The target is a Rieske-like [2Fe-2S] domain-containing protein from Paenibacillus.

Target sequence: MGVIKGRMKEQQVPVNVSEVIKAKAYPVGDERDFYSLIGRMVTLQNREIGVFRTSDGGLFALDNVRINPEGIRLTEGIVSGHTVYDPSDDWKVDLETGDVTREASNITKVPAYRVHIMKSKLYIVLA

Starting binder sequence: SYREQVEEAKRLIVAALRRVGLDVAASIREEDGRLVMRALAEPKDGDGEEHEEYTFRFPPDDEQ

Here is the predicted structure of the unmutated complex.
């Protein structure tokens, strides 16, 4: 923390910037092991997180919940575009935002987590 | 443009971090009408442990 903030001052950054905010990022494996269109569950700190790779190569991480309590978890859904859904149910979830589209649903959003790739490793940011 | 100035600020920050021995991955996104840089930084000989994500907002939040 202090090293980064001190280096910013030393470099005389050309624009004003507000405070540095830090969060923890956790490695969850080689990013190449997360195949396109297949949801994969990882467990971090007692949280079940679904990781999804889209056909354009994007990686997204969401809480691995059931939108319909009687239905499947998100990782069991079908990935299409930047959405995951269950064809036998009426929900769709945006993989980037976690926004839920479902008629007559109390759930409107699934927590989404930022991801990073560094040296072929996938990291998930937990707040 | 302001976006171009923020991209230059990103280059300077990343260079500074690398000079002190860190590997850095950084990106800029627009969030809530602001440009936000997020960076993951780790020591060059890091072993795949947890690391810190840093967030910088352009411009600063405030009028306070």
């Amino acid at each position: 923390m202090g090293v980064i903030k001190g280096r910013m001052k030393e470099q005389q950054v050309p624009v004003n910037v507000s405070e540095v905010i830090k969060a923890k990022a956790y490695p969850v494996g080689d990013e190449r092991d997360f195949y396109s269109l297949i949801g994969r569950m990882v467990t971090l700190q007692n949280r079940e997180i679904g990781v999804f790779r889209t056909s354009d190569g994007g990686l997204f991480a969401l809480d691995n919940v059931r939108i319909n309590p009687e239905g499947i978890r998100l990782t069991e859904g079908i990935v299409s575009g930047h959405t995951v859904y269950d064809p036998s149910d009426d929900w769709k979830v945006d993989l980037e935002t976690g926004d839920v589209t479902r008629e007559a649903s109390n759930i409107t959003k699934v927590p989404a987590y930022r991801v990073h790739i560094m040296k072929s490793k996938l990291y998930i940011v937990l707040a | 443009s302001y976006r171009e100035q923020v991209e230059e600020a990103k280059r300077l920050i990343v260079a500074a971090l690398r000079r002190v021995g860190l590997d850095v991955a950084a990106s800029i996104r627009e969030e809530d009408g602001r440009l936000v840089m997020r960076a993951l930084a780790e020591p060059k000989d890091g072993d795949g442990e947890e690391h810190e994500e840093y967030t910088f907002r352009f411009p600063p939040d405030d009028e306070q």

All structures and outcomes here are computed predictions, with no experiment to confirm them.

The first trial makes the mutation A41G in the binder's second strand, and the variant is expected to bind about as well as the starting design, which serves as the baseline. Alanine only grazes target M118, and glycine keeps no lasting contact, so the methyl group seems to contribute little.

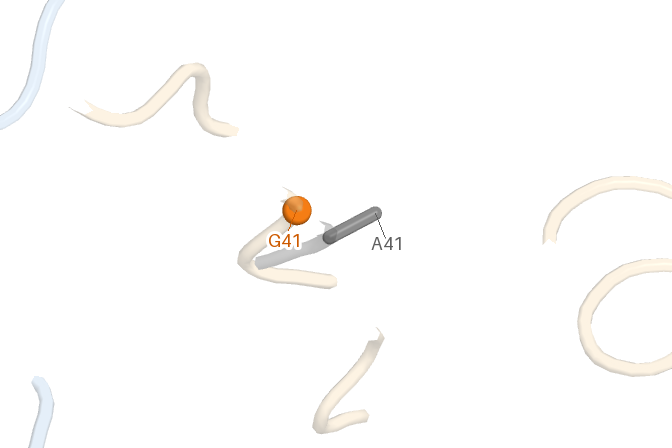
A41G, with no target residue near enough to draw; close-ups show the old side chain in gray, the new in orange and target residues in blue. Throughout, dashed lines are the polar contacts of just the one model drawn; only those that persist from model to model count as bonds in the text.

A16G in the binder's helix is expected to leave affinity intact. Alanine rests against target R7 and Q11, whereas glycine merely brushes R7. This small contact appears dispensable.

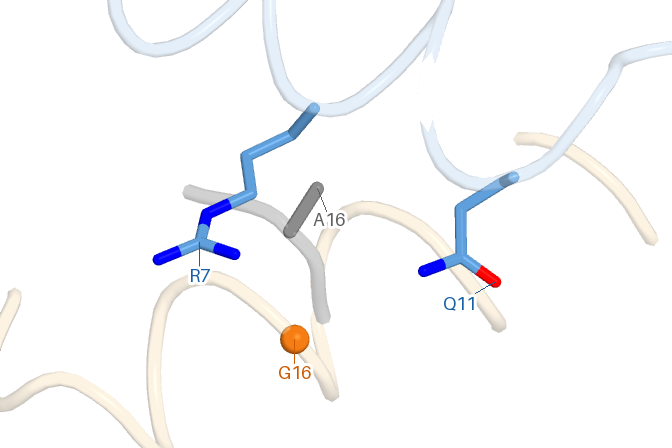
A16G beside target R7 and Q11.

Following E53V in the third strand, the binder is predicted to bind more weakly. The glutamate pairs its backbone with target A23, forms a salt bridge with R114, hydrogen-bonds to H116 and lies against V125. Valine suits a strand but cannot make the polar side-chain bonds, a likely reason why the variant has no reliable pose.

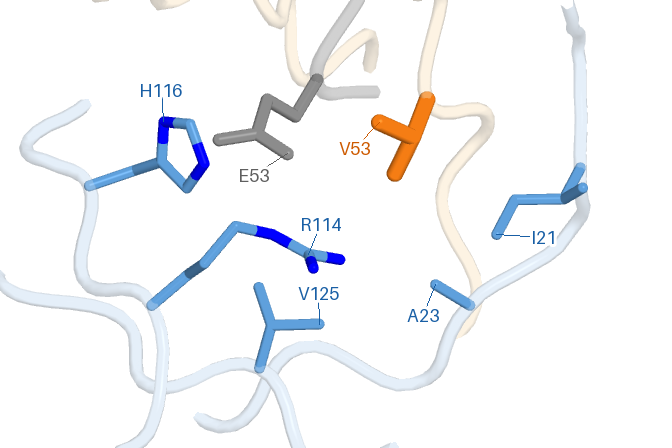
E53V with target I21, A23, R114, H116 and V125.

The predicted effect of D23M, in the first strand, is to keep affinity unchanged. Aspartate touches target M118 and forms a salt bridge with K119, while methionine hardly reaches M118. The binder can apparently spare this ion pair.

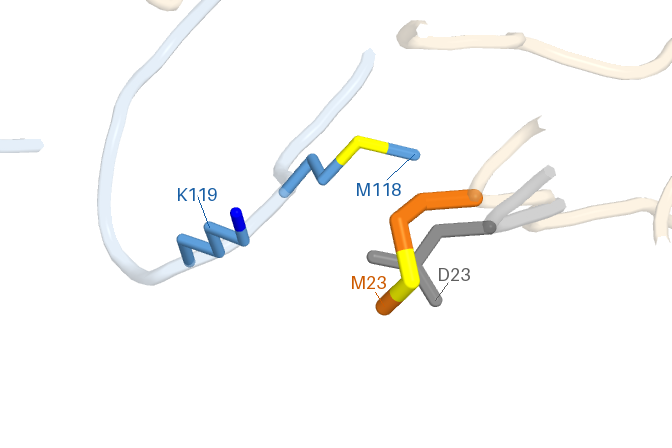
D23M near target M118 and K119.

Consider Y2N and E53K together: they are predicted to hurt binding severely. In the baseline, Y2 of the helix leans on target V15, but the variant cannot be placed with confidence. Lysine at binder position 53 would face target R114 with a like charge, a plausible cause, although the loss of the tyrosine may also count.

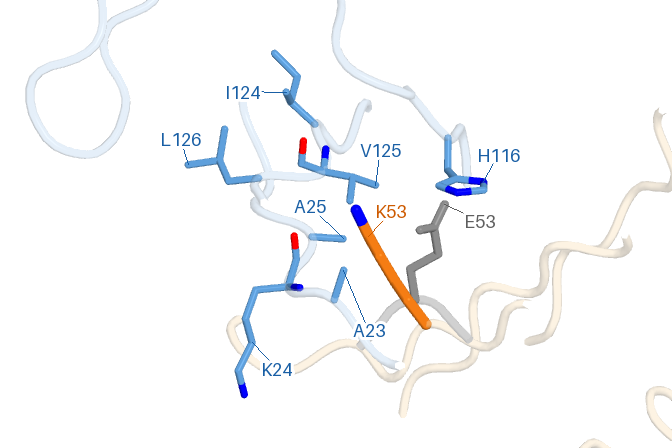
E53K, with the variant laid onto the baseline pose, near target A23, H116 and V125.

R19M in the helix is likely to make no difference to binding. It removes a positive charge from the vicinity of target R7, and methionine finds no stable partner. Several other helix contacts lapse, which may offset any relief from repulsion.

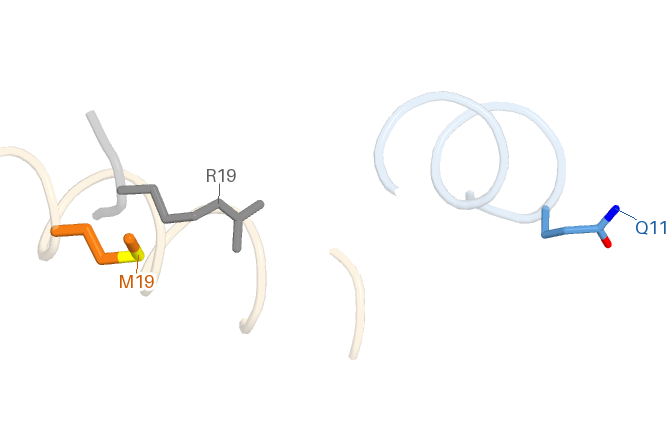
R19M with target Q11.

Given V20L, also in the helix, the variant is expected to equal the baseline. Valine sits against target R7, and the longer leucine loses that contact at no evident cost.

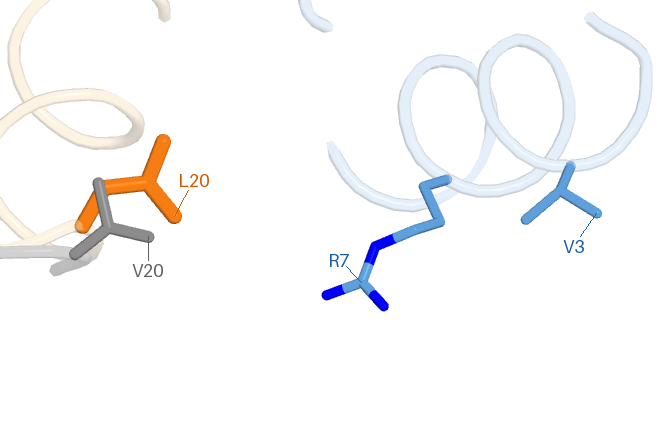
V20L beside target V3 and R7.

A25F, R38T and E53K in the binder's strands are expected to lower affinity sharply. No dependable pose emerges. A25 originally skims target I117 and M118, while both R38 and E53 touch target R114. Charge reversal at position 53 is again a suspect, but this trial cannot apportion the loss.

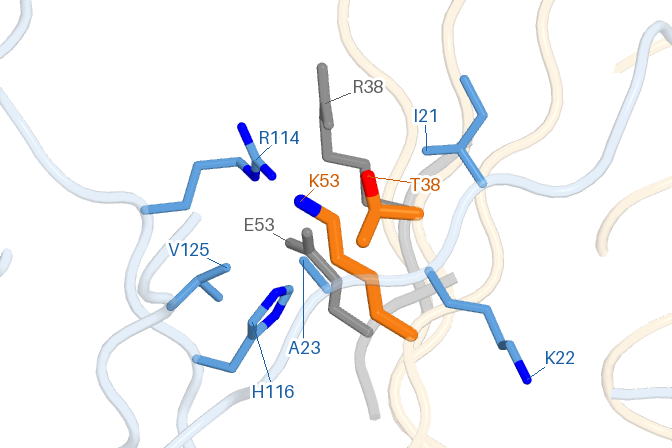
E53K and R38T, with the variant laid onto the baseline pose, near target A23, R114, H116 and V125.

Following L12I, the binder is predicted to bind about as strongly as before. Leucine at this helix position scarcely meets target Q11 and P14, whereas isoleucine settles against Q11 and V13. The closer fit brings no clear benefit.

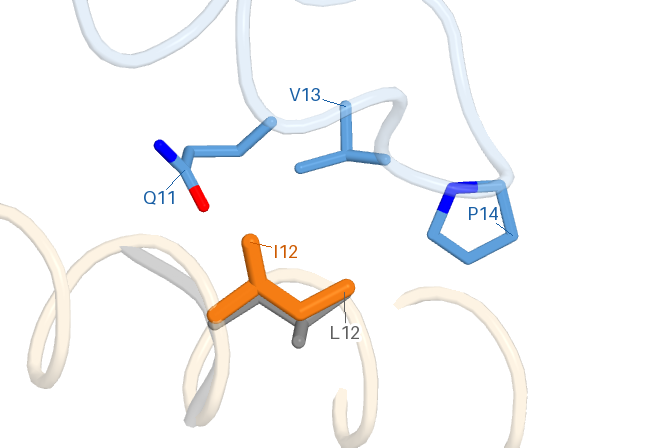
L12I with target Q11, V13 and P14.

The computed effect of A9S is to leave affinity much as it was. Alanine in the helix contacts target V13 and P14, and serine retains only V13. Binder Q5 and L12 gain contacts nearby, perhaps in compensation. The starting design remains the baseline.

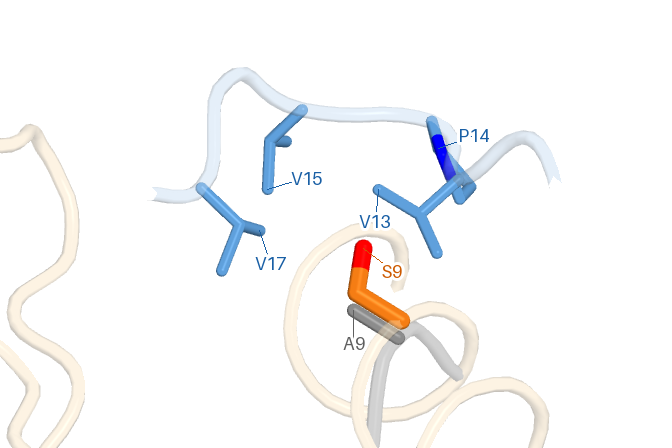
A9S among target V13, P14, V15 and V17.

Take E53W on its own: it is predicted to weaken binding greatly. Tryptophan cannot replace the salt bridge to target R114, and its bulk may crowd H116 and V125. With no trustworthy pose for the variant, the crowding remains an inference.

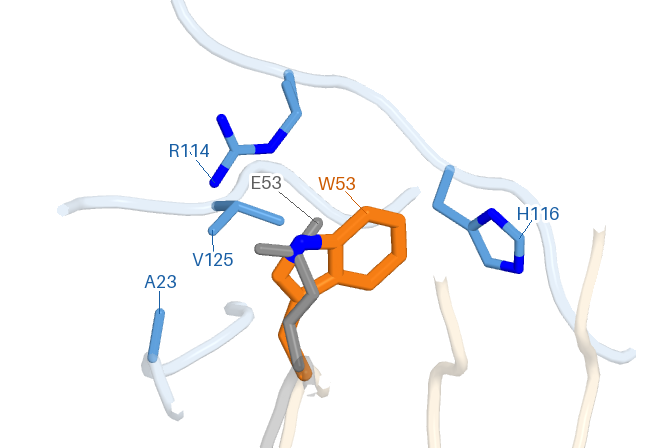
E53W with target A23, R114, H116 and V125.

The combination of L40W, E50Q and E52K is likely a wash. The binder shifts, and position 40 in its second strand exchanges target M118 and Y123 for R114 while keeping H116. Loop position 50 moves from target Y26 to K22, and position 52 in the third strand trades its salt bridge with K22 for contact with target V20. Gains and losses seem to balance.

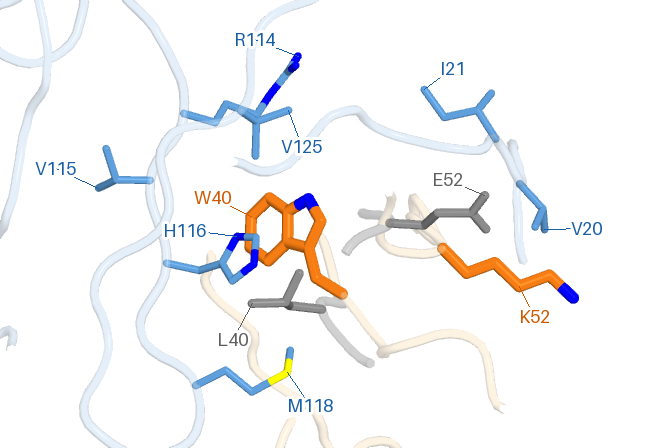
L40W and E52K near target V20, R114, H116 and M118.

Given A9S and L22F, the variant is expected to surpass the baseline in binding, and both mutations are carried forward. Serine again touches target V13. In the first strand, L22 has no persistent contact, and phenylalanine just reaches target V3. Since A9S alone is neutral, the gain probably involves L22F, by itself or with the serine, though so faint a contact does not explain it.

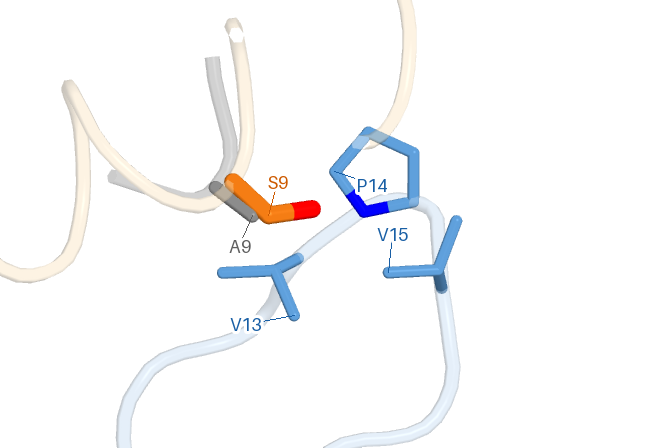
A9S beside target V13, P14 and V15.

S9Y, F22L and E42W in the binder are expected to lower affinity steeply, and they leave its placement uncertain. They put a large ring where serine meets target V13, undo the new phenylalanine, and remove a second-strand glutamate that forms salt bridges with target K119 and K121 and a hydrogen bond with Y123. Any of these could contribute.

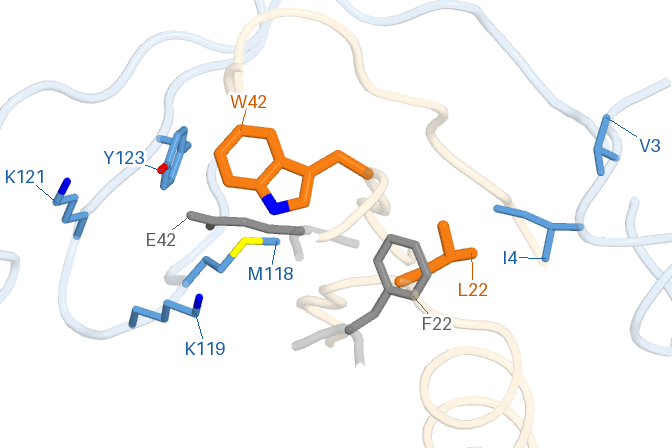
E42W and F22L with target V3, M118, K119, K121 and Y123.

Following E8P and L40F, modelled binding is about as strong as before, although the pose shifts. Proline gives up the helix glutamate's contact with target P14. Phenylalanine covers the same target residues as leucine, namely A25, H116, M118 and Y123, suggesting that this patch accepts either hydrophobic shape.

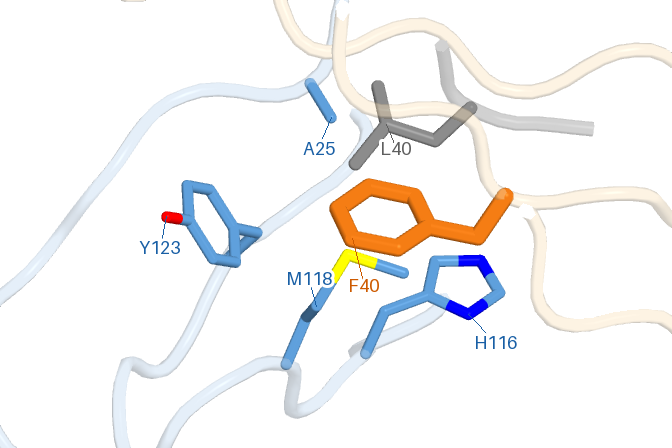
L40F against target A25, H116, M118 and Y123.

The predicted effect of E50H is to raise affinity, and the mutation joins the baseline. The loop glutamate touches and hydrogen-bonds to target Y26; histidine loses that bond but lies against both K24 and Y26. Its ring may fit this surface better. New hydrogen bonds elsewhere may also help, linking binder S9, H51 and R57 to target V15, Y123 and S18, respectively.

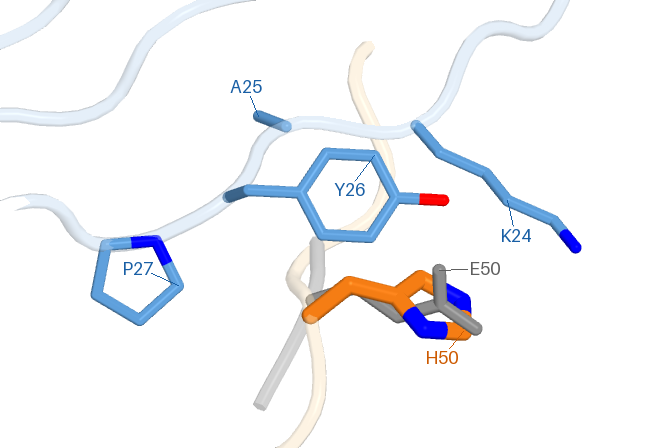
E50H with target K24, A25, Y26 and P27.

Consider E42V, H51Y and P59L: together they are predicted to help binding, and all are kept. V42 exchanges a salt bridge with target K119 for nonpolar contact with M118 and Y123. In the third strand, Y51 preserves backbone pairing with target A25 and contact with Y123, loses the hydrogen bond to that tyrosine, and reaches P27. Loop residue 59 leaves target V15 for N16 and S18 and forms a backbone hydrogen bond with N16, plausibly because leucine has the amide hydrogen that proline lacks. The trial does not separate these contributions.

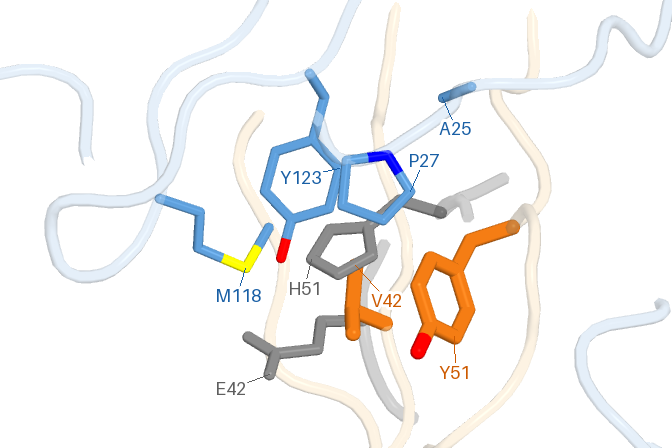
H51Y and E42V, with the old binder laid onto the new pose, near target A25, P27, M118 and Y123.

The best design carries A9S, L22F, E42V, E50H, H51Y and P59L. Its interface is modelled with confidence, and it is predicted to bind far better than the starting design.

Final sequence: SYREQVEESKRLIVAALRRVGFDVAASIREEDGRLVMRALAVPKDGDGEHYEEYTFRFLPDDEQ

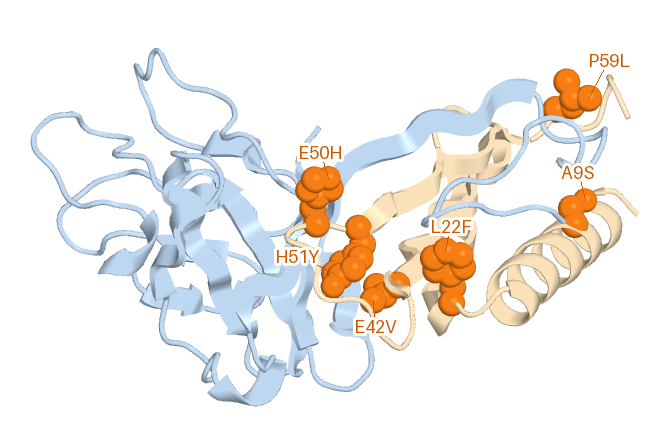
The final complex, with the target in pale blue, the binder in pale orange and the side chains that differ from the start as orange spheres.

The predictions favor a binder that pairs edge to edge with a target strand. Binder positions 51, 53, 55, 57 and 59 make backbone hydrogen bonds along the target from A25 to N16, while binder Y54, F56 and F58 supply aromatic contacts around target M8, V17 and V20. The clearest side-chain preference is for glutamate at 53, facing target R114 and H116. Valine and tryptophan there are unfavorable, as are both combinations containing lysine.

Beside this strand, the favored design covers target M118 and Y123 with hydrophobic residues at 40 and 42 and tyrosine at 51, and sets histidine at 50 against target K24 and Y26. It also has a small residue at 9, phenylalanine at 22 and leucine in place of proline at 59. Of the retained mutations, only E50H shows a predicted gain in isolation, so the others are best kept in their groups.

Binder positions 12, 16, 19, 20, 23 and 41 tolerate the substitutions tried without clear reward. The predictions argue chiefly against replacing the glutamate at 53 and, more tentatively, against combining bulky rings at 9 and 42 with loss of the phenylalanine at 22.